The target is the Holliday junction resolvase RuvC from Azospirillum: MMAGGVLALDLATNTGWALGRLPLQPLLPIEARVQKPPQPMSGWVRFGAPGCSVGAFADAAERWGRAFLTEHQPTGMIIEKPILPQETNPDTVLKLNGLAAVFLMLAHRFSIRWVRNAQPSTVKKSFCGRGGPGKEGVQAECLARGWRFATDDEADALALLDYAGHLAAKERAAA

Our starting minibinder is: MTTRLKSGIYAFLSVSPDGTFAVGMHHTGLADEDDVRRVKDELLALADSDLDAEEAERRFQEILRKFR

The two are predicted to dock like this:
Amino acid sequence: MMAGGVLALDLATNTGWALGRLPLQPLLPIEARVQKPPQPMSGWVRFGAPGCSVGAFADAAERWGRAFLTEHQPTGMIIEKPILPQETNPDTVLKLNGLAAVFLMLAHRFSIRWVRNAQPSTVKKSFCGRGGPGKEGVQAECLARGWRFATDDEADALALLDYAGHLAAKERAAA
Amino acid sequence: MTTRLKSGIYAFLSVSPDGTFAVGMHHTGLADEDDVRRVKDELLALADSDLDAEEAERRFQEILRKFR
Repeated sequence: MMAGGVLALDLATNTGWALGRLPLQPLLPIEARVQKPPQPMSGWVRFGAPGCSVGAFADAAERWGRAFLTEHQPTGMIIEKPILPQETNPDTVLKLNGLAAVFLMLAHRFSIRWVRNAQPSTVKKSFCGRGGPGKEGVQAECLARGWRFATDDEADALALLDYAGHLAAKERAAA
Repeated sequence: MTTRLKSGIYAFLSVSPDGTFAVGMHHTGLADEDDVRRVKDELLALADSDLDAEEAERRFQEILRKFR
């Protein structure tokens, strides 16, 4: 169990993120009014203006990530890297593949010891149960748990954060 | 810089020395769903704009005032 919380990152053009202490719990309406602060917390972020250079994009990501880690001091990080269509613009490929490197570098600089990657299909199976649901299944499960989201990538980050709880518990039991 | 809007909604803008910027938002479980959607739409429009840093900051402040 990570005492300072885990940051989940769904790396994408519109990067989704979620932060919470594991294991996560469903957020009931009455509990939302009395819990302060409510958990999990989640959001989204865009790095750089459209058409910005790869360097400017990576710099914006580093600046956001550094500020975020400074403020929230998570003790774990889990990343789901973007799936890039074959037809993706070469600059977009560099930007999205590079996001993982930026955040892994930040995790190193902030001495975050628990750092993991996850595959999308594994996360979806864990979050939604057997049958490997599609995109609607992840969003429906977030809503059922009382977890609000503004974007698809935010919902995926919430699912990734929930998966991190199961992964950490499995690792603790095997130690 | 992260700034609180309505209850449970937060918006973020960071401008680099070279004029590039990052923009985002987050919310807690107490935020009104319609407000979250409206703020998201405004901030994504800013993110997709070709505004320079000064114009982006000015637009960001307009959004903050609209949802204060």

Every structure and outcome here is a computed prediction, and no binding has been measured.

In simulations of the complex, the L44M mutant is predicted to bind more favorably than the starting design. Leu44, in the binder's first helix, rests against the target's Trp44. Methionine keeps that contact and also reaches the target's Asn14, so its longer, flexible side chain may fit this surface better. Although binder Thr28 loses touch with target Pro38, this becomes the working design.

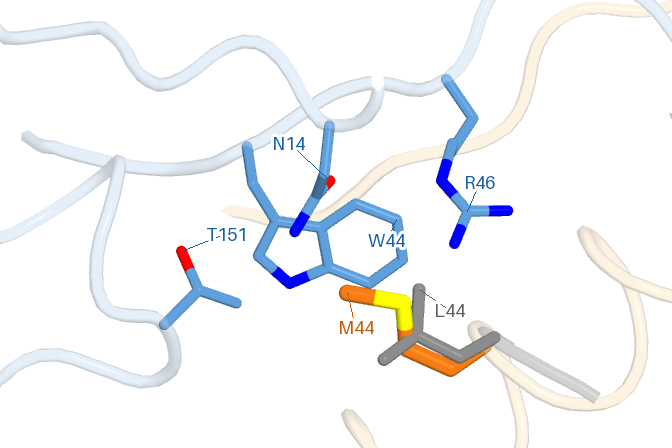
L44M with target Asn14, Trp44, Arg46 and Thr151, showing the old side chain in gray, the new in orange and target residues in blue. Each close-up shows one of several predicted models, with close polar atoms joined by dashes; the text goes by what most predictions agree on, which may be fewer bonds.

If the working design is given A31G, it is predicted to bind better. This loop position gives up a backbone hydrogen bond to the target's Arg148, while binder Glu33 settles against that arginine and forms a salt bridge. Glycine's flexibility may permit the rearrangement. We carry the change forward.

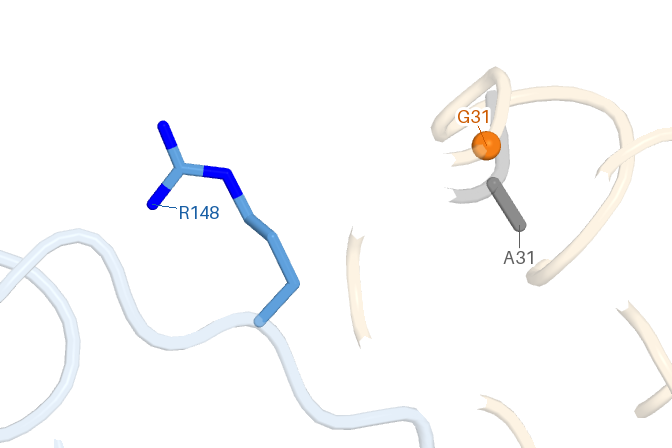
A31G with target Arg148.

For the V23A mutant, predicted affinity declines sharply. This residue in the binder's third strand hydrogen-bonds to target Arg46, backbone to backbone, and alanine does the same. Binder Asp18 moves away from the like charge of target Asp59, which hardly explains a loss. Valine stays.

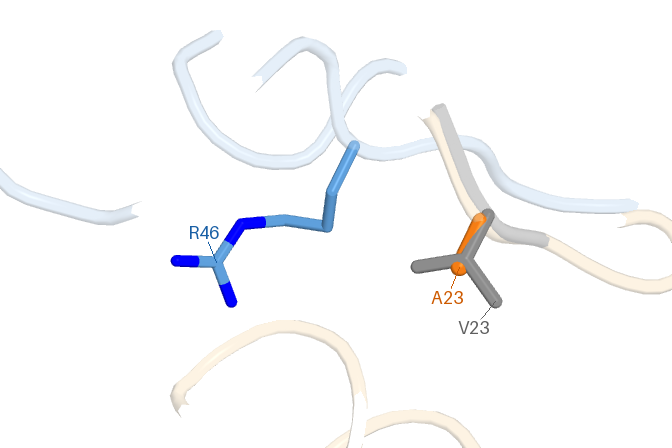
V23A with target Arg46.

Introducing K40M is predicted to impair binding severely. Lys40, in the binder's first helix, lies against the target's Trp44, Ala150 and Thr151. Methionine holds on to the tryptophan and alanine but loses the threonine. Lysine may suit this spot because it combines a greasy stem with a charged tip for the polar rim, and we keep it.

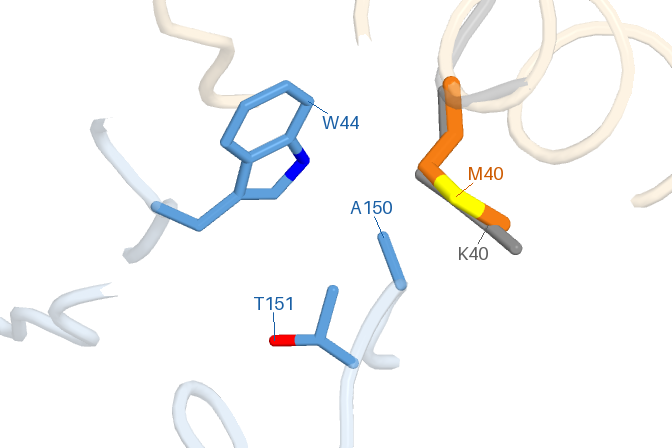
K40M with target Trp44, Ala150 and Thr151.

In the modelled complex, H26L+T28V+M44N+A47D binds far less favorably than the working design. Beforehand, the binder's strand residue His26 touches target Trp17 and Met41, and its loop residue Thr28 also meets Met41. From the binder's helix, Met44 contacts target Asn14 and Trp44, and Ala47 contacts target Arg46. The mutant cannot be placed reliably on the target, so we have no new contacts to read and no single change to blame. We drop the set.

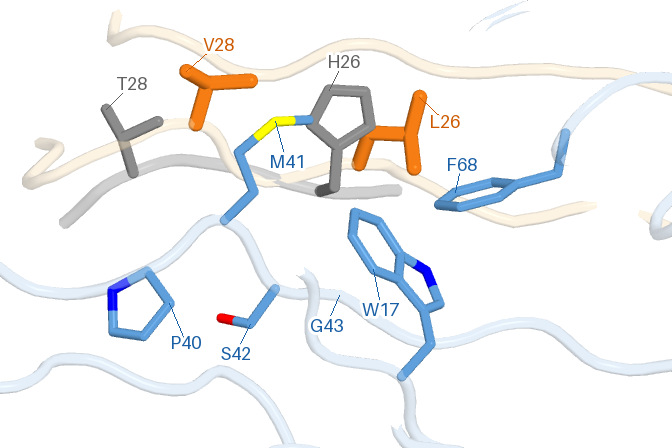
H26L+T28V with target residues including Trp17, Pro40, Met41 and Phe68.

Given S14V, the binder is expected to bind worse. Ser14, in its second strand, only grazes the target's Arg63. Valine finds no lasting contact, although binder Phe12 now meets target Val45. A small polar group may be the better neighbor for arginine, so serine remains.

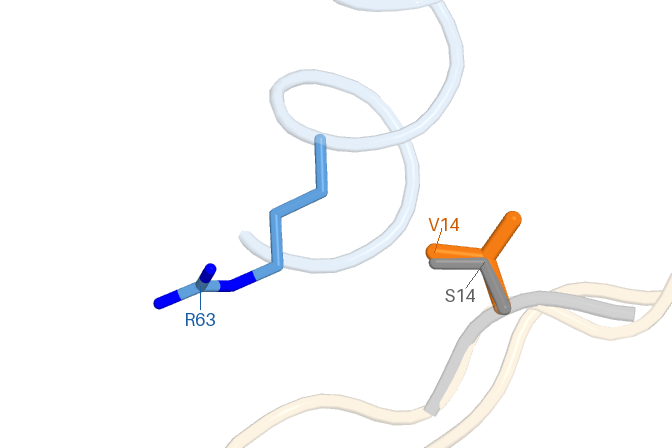
S14V with target Arg63.

For H26Y, computed affinity falls steeply. In the binder's third strand, either ring sits against the target's Trp17 and Met41, so the contacts alone do not explain the drop. Perhaps tyrosine is too large to sit comfortably there. We retain histidine.

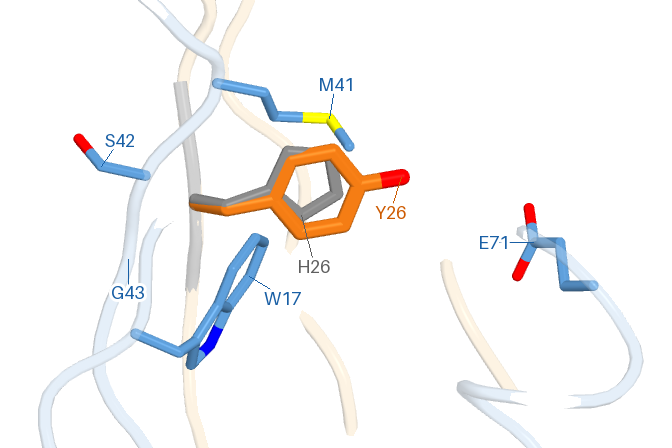
H26Y with target residues including Trp17, Met41 and Glu71.

When introduced into this binder, D50R has essentially no effect on predicted binding. The binder's loop aspartate has no stable partner, whereas arginine reaches the backbone of target Pro50 with a hydrogen bond. That bond may only repay the cost of ordering a long side chain. We leave the change behind.

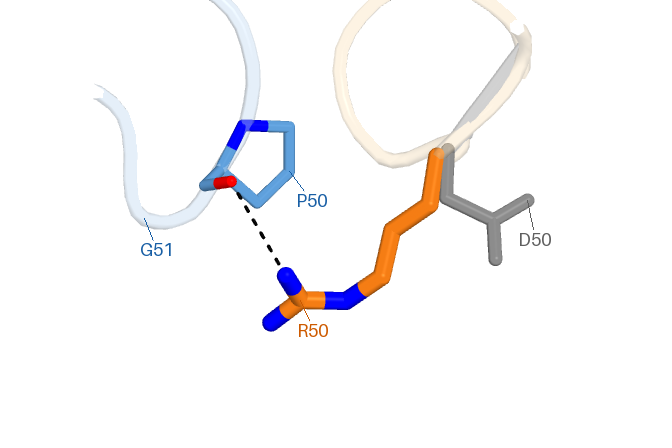
D50R with target Pro50 and Gly51.

In the modelled complex, V36I+D48K+D52S+Q61E binds more favorably than the working design. In the binder's first helix, Val36 just brushes target Ala150, while the larger isoleucine nestles against both Ala150 and Arg148. Farther along that helix, Asp48 had a salt bridge with target Arg46, and lysine now lies against the arginine despite their like charges. Binder positions 52, in a loop, and 61, in the second helix, have no persistent target contact before or after.

Elsewhere, the backbone of binder Gly29 gains a hydrogen bond to target Arg148, binder Met44 meets target Arg46, and binder Asp18 no longer sits close to target Asp59. Better packing may outweigh the lost salt bridge, but we cannot credit any one change. All four enter the working design.

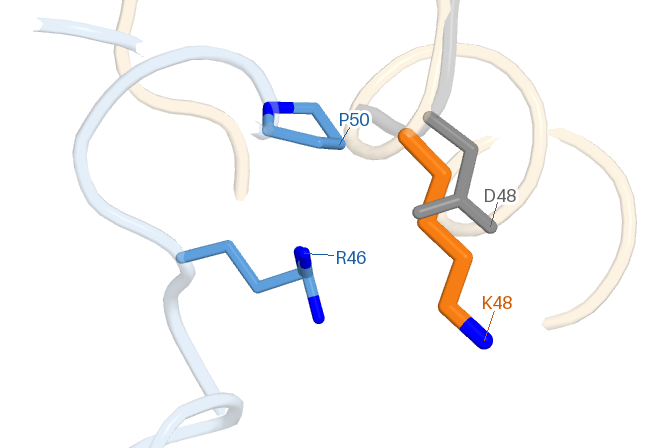
D48K with target Arg46 and Pro50.

If the binder is given D18S, it is expected to bind no differently. Its loop residue Asp18 only skims target Ala56, and serine has no regular contact. Binder Ser16 also loses its hydrogen bond to target Arg63, at no evident cost. Asp18 stays.

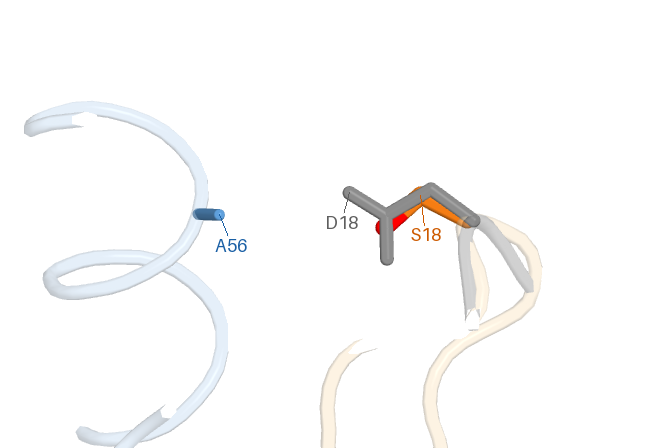
D18S with target Ala56.

For the S16Y mutant, predicted affinity holds steady. Ser16, in the binder's second strand, hydrogen-bonds to the target's Asp59 and Arg63, whereas tyrosine leans on its Ala60 and Arg63. Binder Thr20 trades contact with target Ala56 for a hydrogen bond to the backbone of target Ala49, and binder Pro17 and Met44 lose target Arg63 and Arg46, respectively. Gains and losses appear to cancel, and we keep serine.

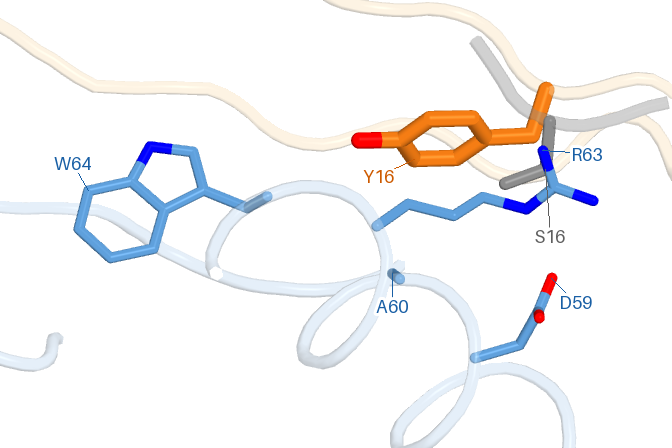
S16Y with target Asp59, Ala60, Arg63 and Trp64.

Introducing F12S leaves computed binding about the same. Phe12, also in the binder's second strand, rests on the target's Trp64, which serine scarcely reaches. This aromatic contact seems to contribute less than its appearance suggests. The working design is unchanged.

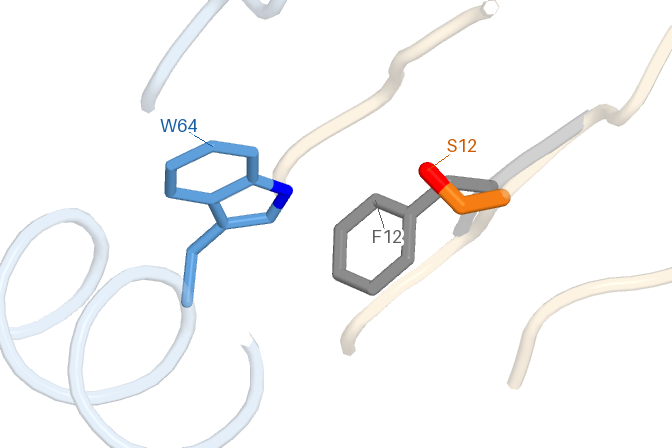
F12S with target Trp64.

Modelled on the present working design, V23A binds about as favorably as its parent. The strand's backbone bond to target Arg46 again survives, while binder Ala47 gains contact with target Trp44 and binder Pro17 loses target Arg63. The same change was very costly earlier, so its effect apparently depends on the surrounding sequence. With nothing gained, we keep valine.

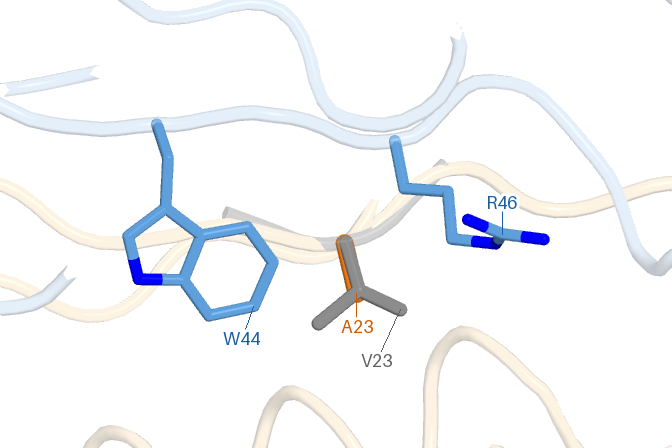
V23A with target Trp44 and Arg46.

With F12M, the binder is expected to bind much as before. Methionine takes over the ring's contact with target Trp64. Together with the serine result, this suggests a tolerant strand position. Phenylalanine remains.

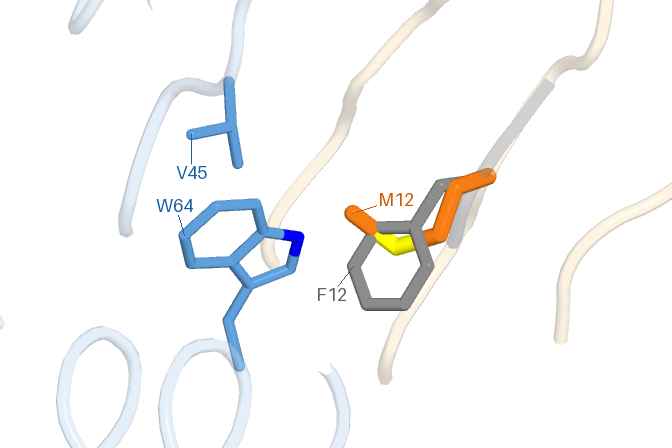
F12M with target Val45 and Trp64.

For E33L, modelled affinity stays level. By this stage Glu33, in the binder's first helix, simply lies against target Arg148, without the earlier salt bridge. Leucine does likewise, which may be why the charge is dispensable, though binder Ile36 loses contact with that arginine. We do not adopt the change.

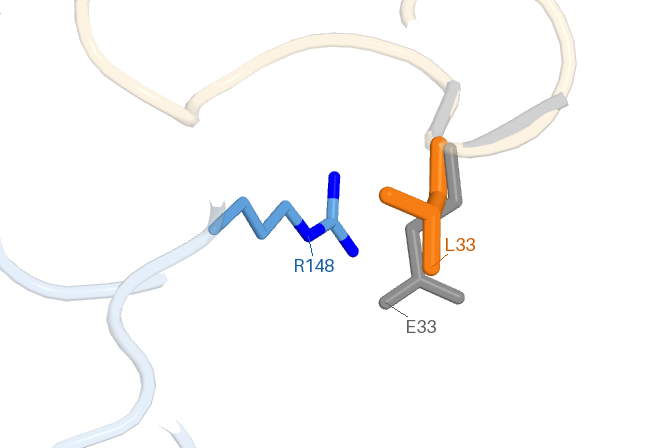
E33L with target Arg148.

Placed in this binder, K48F has no appreciable effect on predicted binding. Phenylalanine removes this helix position's positive charge beside target Arg46 and spreads across the target's Asn14, Arg46 and Pro50. Binder Met44, however, loses its own contact with Arg46, possibly offsetting the benefit. Lysine stays.

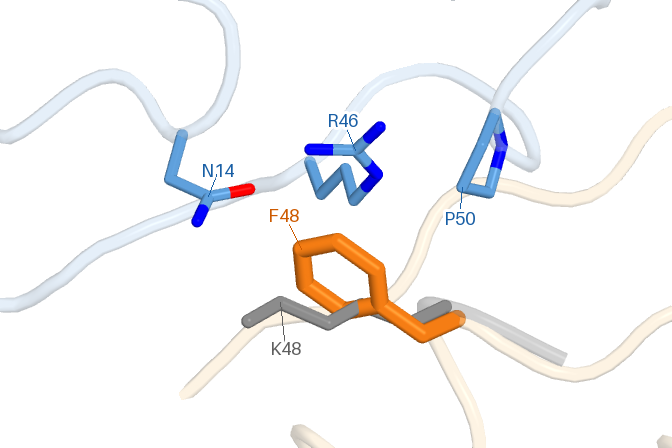
K48F with target Asn14, Arg46 and Pro50.

If the binder is given L30E, it is predicted to bind about equally well. Leucine and glutamate alike make only glancing contact with target Arg148 from this loop, so the new negative charge yields no salt bridge. Binder Pro17 slips off target Arg63. We keep leucine.

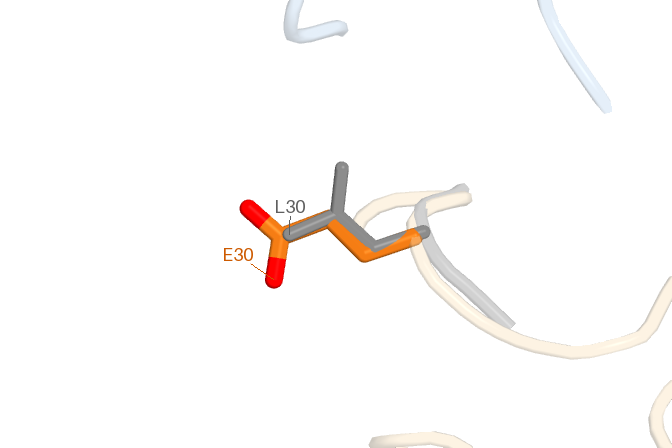
L30E, with no target residue near enough to be drawn.

The best design overall is therefore A31G+V36I+L44M+D48K+D52S+Q61E, which has a confidently modelled interface and is predicted to bind far better than the start.

Its sequence is: MTTRLKSGIYAFLSVSPDGTFAVGMHHTGLGDEDDIRRVKDELMALAKSDLSAEEAERRFEEILRKFR

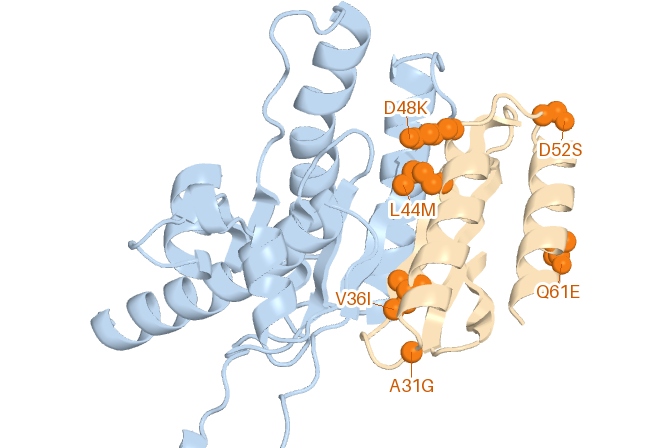
The whole final complex, with the target in pale blue, the binder in pale orange and the side chains that differ from the start as orange spheres.

So what does this target want? The predictions favor a binder whose third strand pairs with the target's backbone, with binder Phe21, Val23, Met25 and His27 bonding to target Gly48, Arg46, Trp44 and Ser42, respectively. Side chains along that strand still seem to matter. Binder position 26 favors histidine over the bulkier tyrosine against target Trp17 and Met41, and valine is the safer choice at binder position 23, where alanine is tolerated in only one of the two backgrounds.

Alongside the strand, the predictions favor a helix that covers the target's Trp44 and Ala150 with long side chains, specifically lysine at binder position 40 and methionine at 44. Isoleucine at 36 fits that picture, although its support comes only from a combined mutant. Glycine is preferred to alanine at 31, in the binder loop beside target Arg148.

The changes to avoid are K40M, H26Y, S14V and the combination H26L+T28V+M44N+A47D. Binder positions 12, 16, 18, 30, 33, 48 and 50 accept the single changes tried there with little predicted effect, so an extra hydrogen bond, a broader contact or a better-matched charge at those sites should not be assumed to improve the design.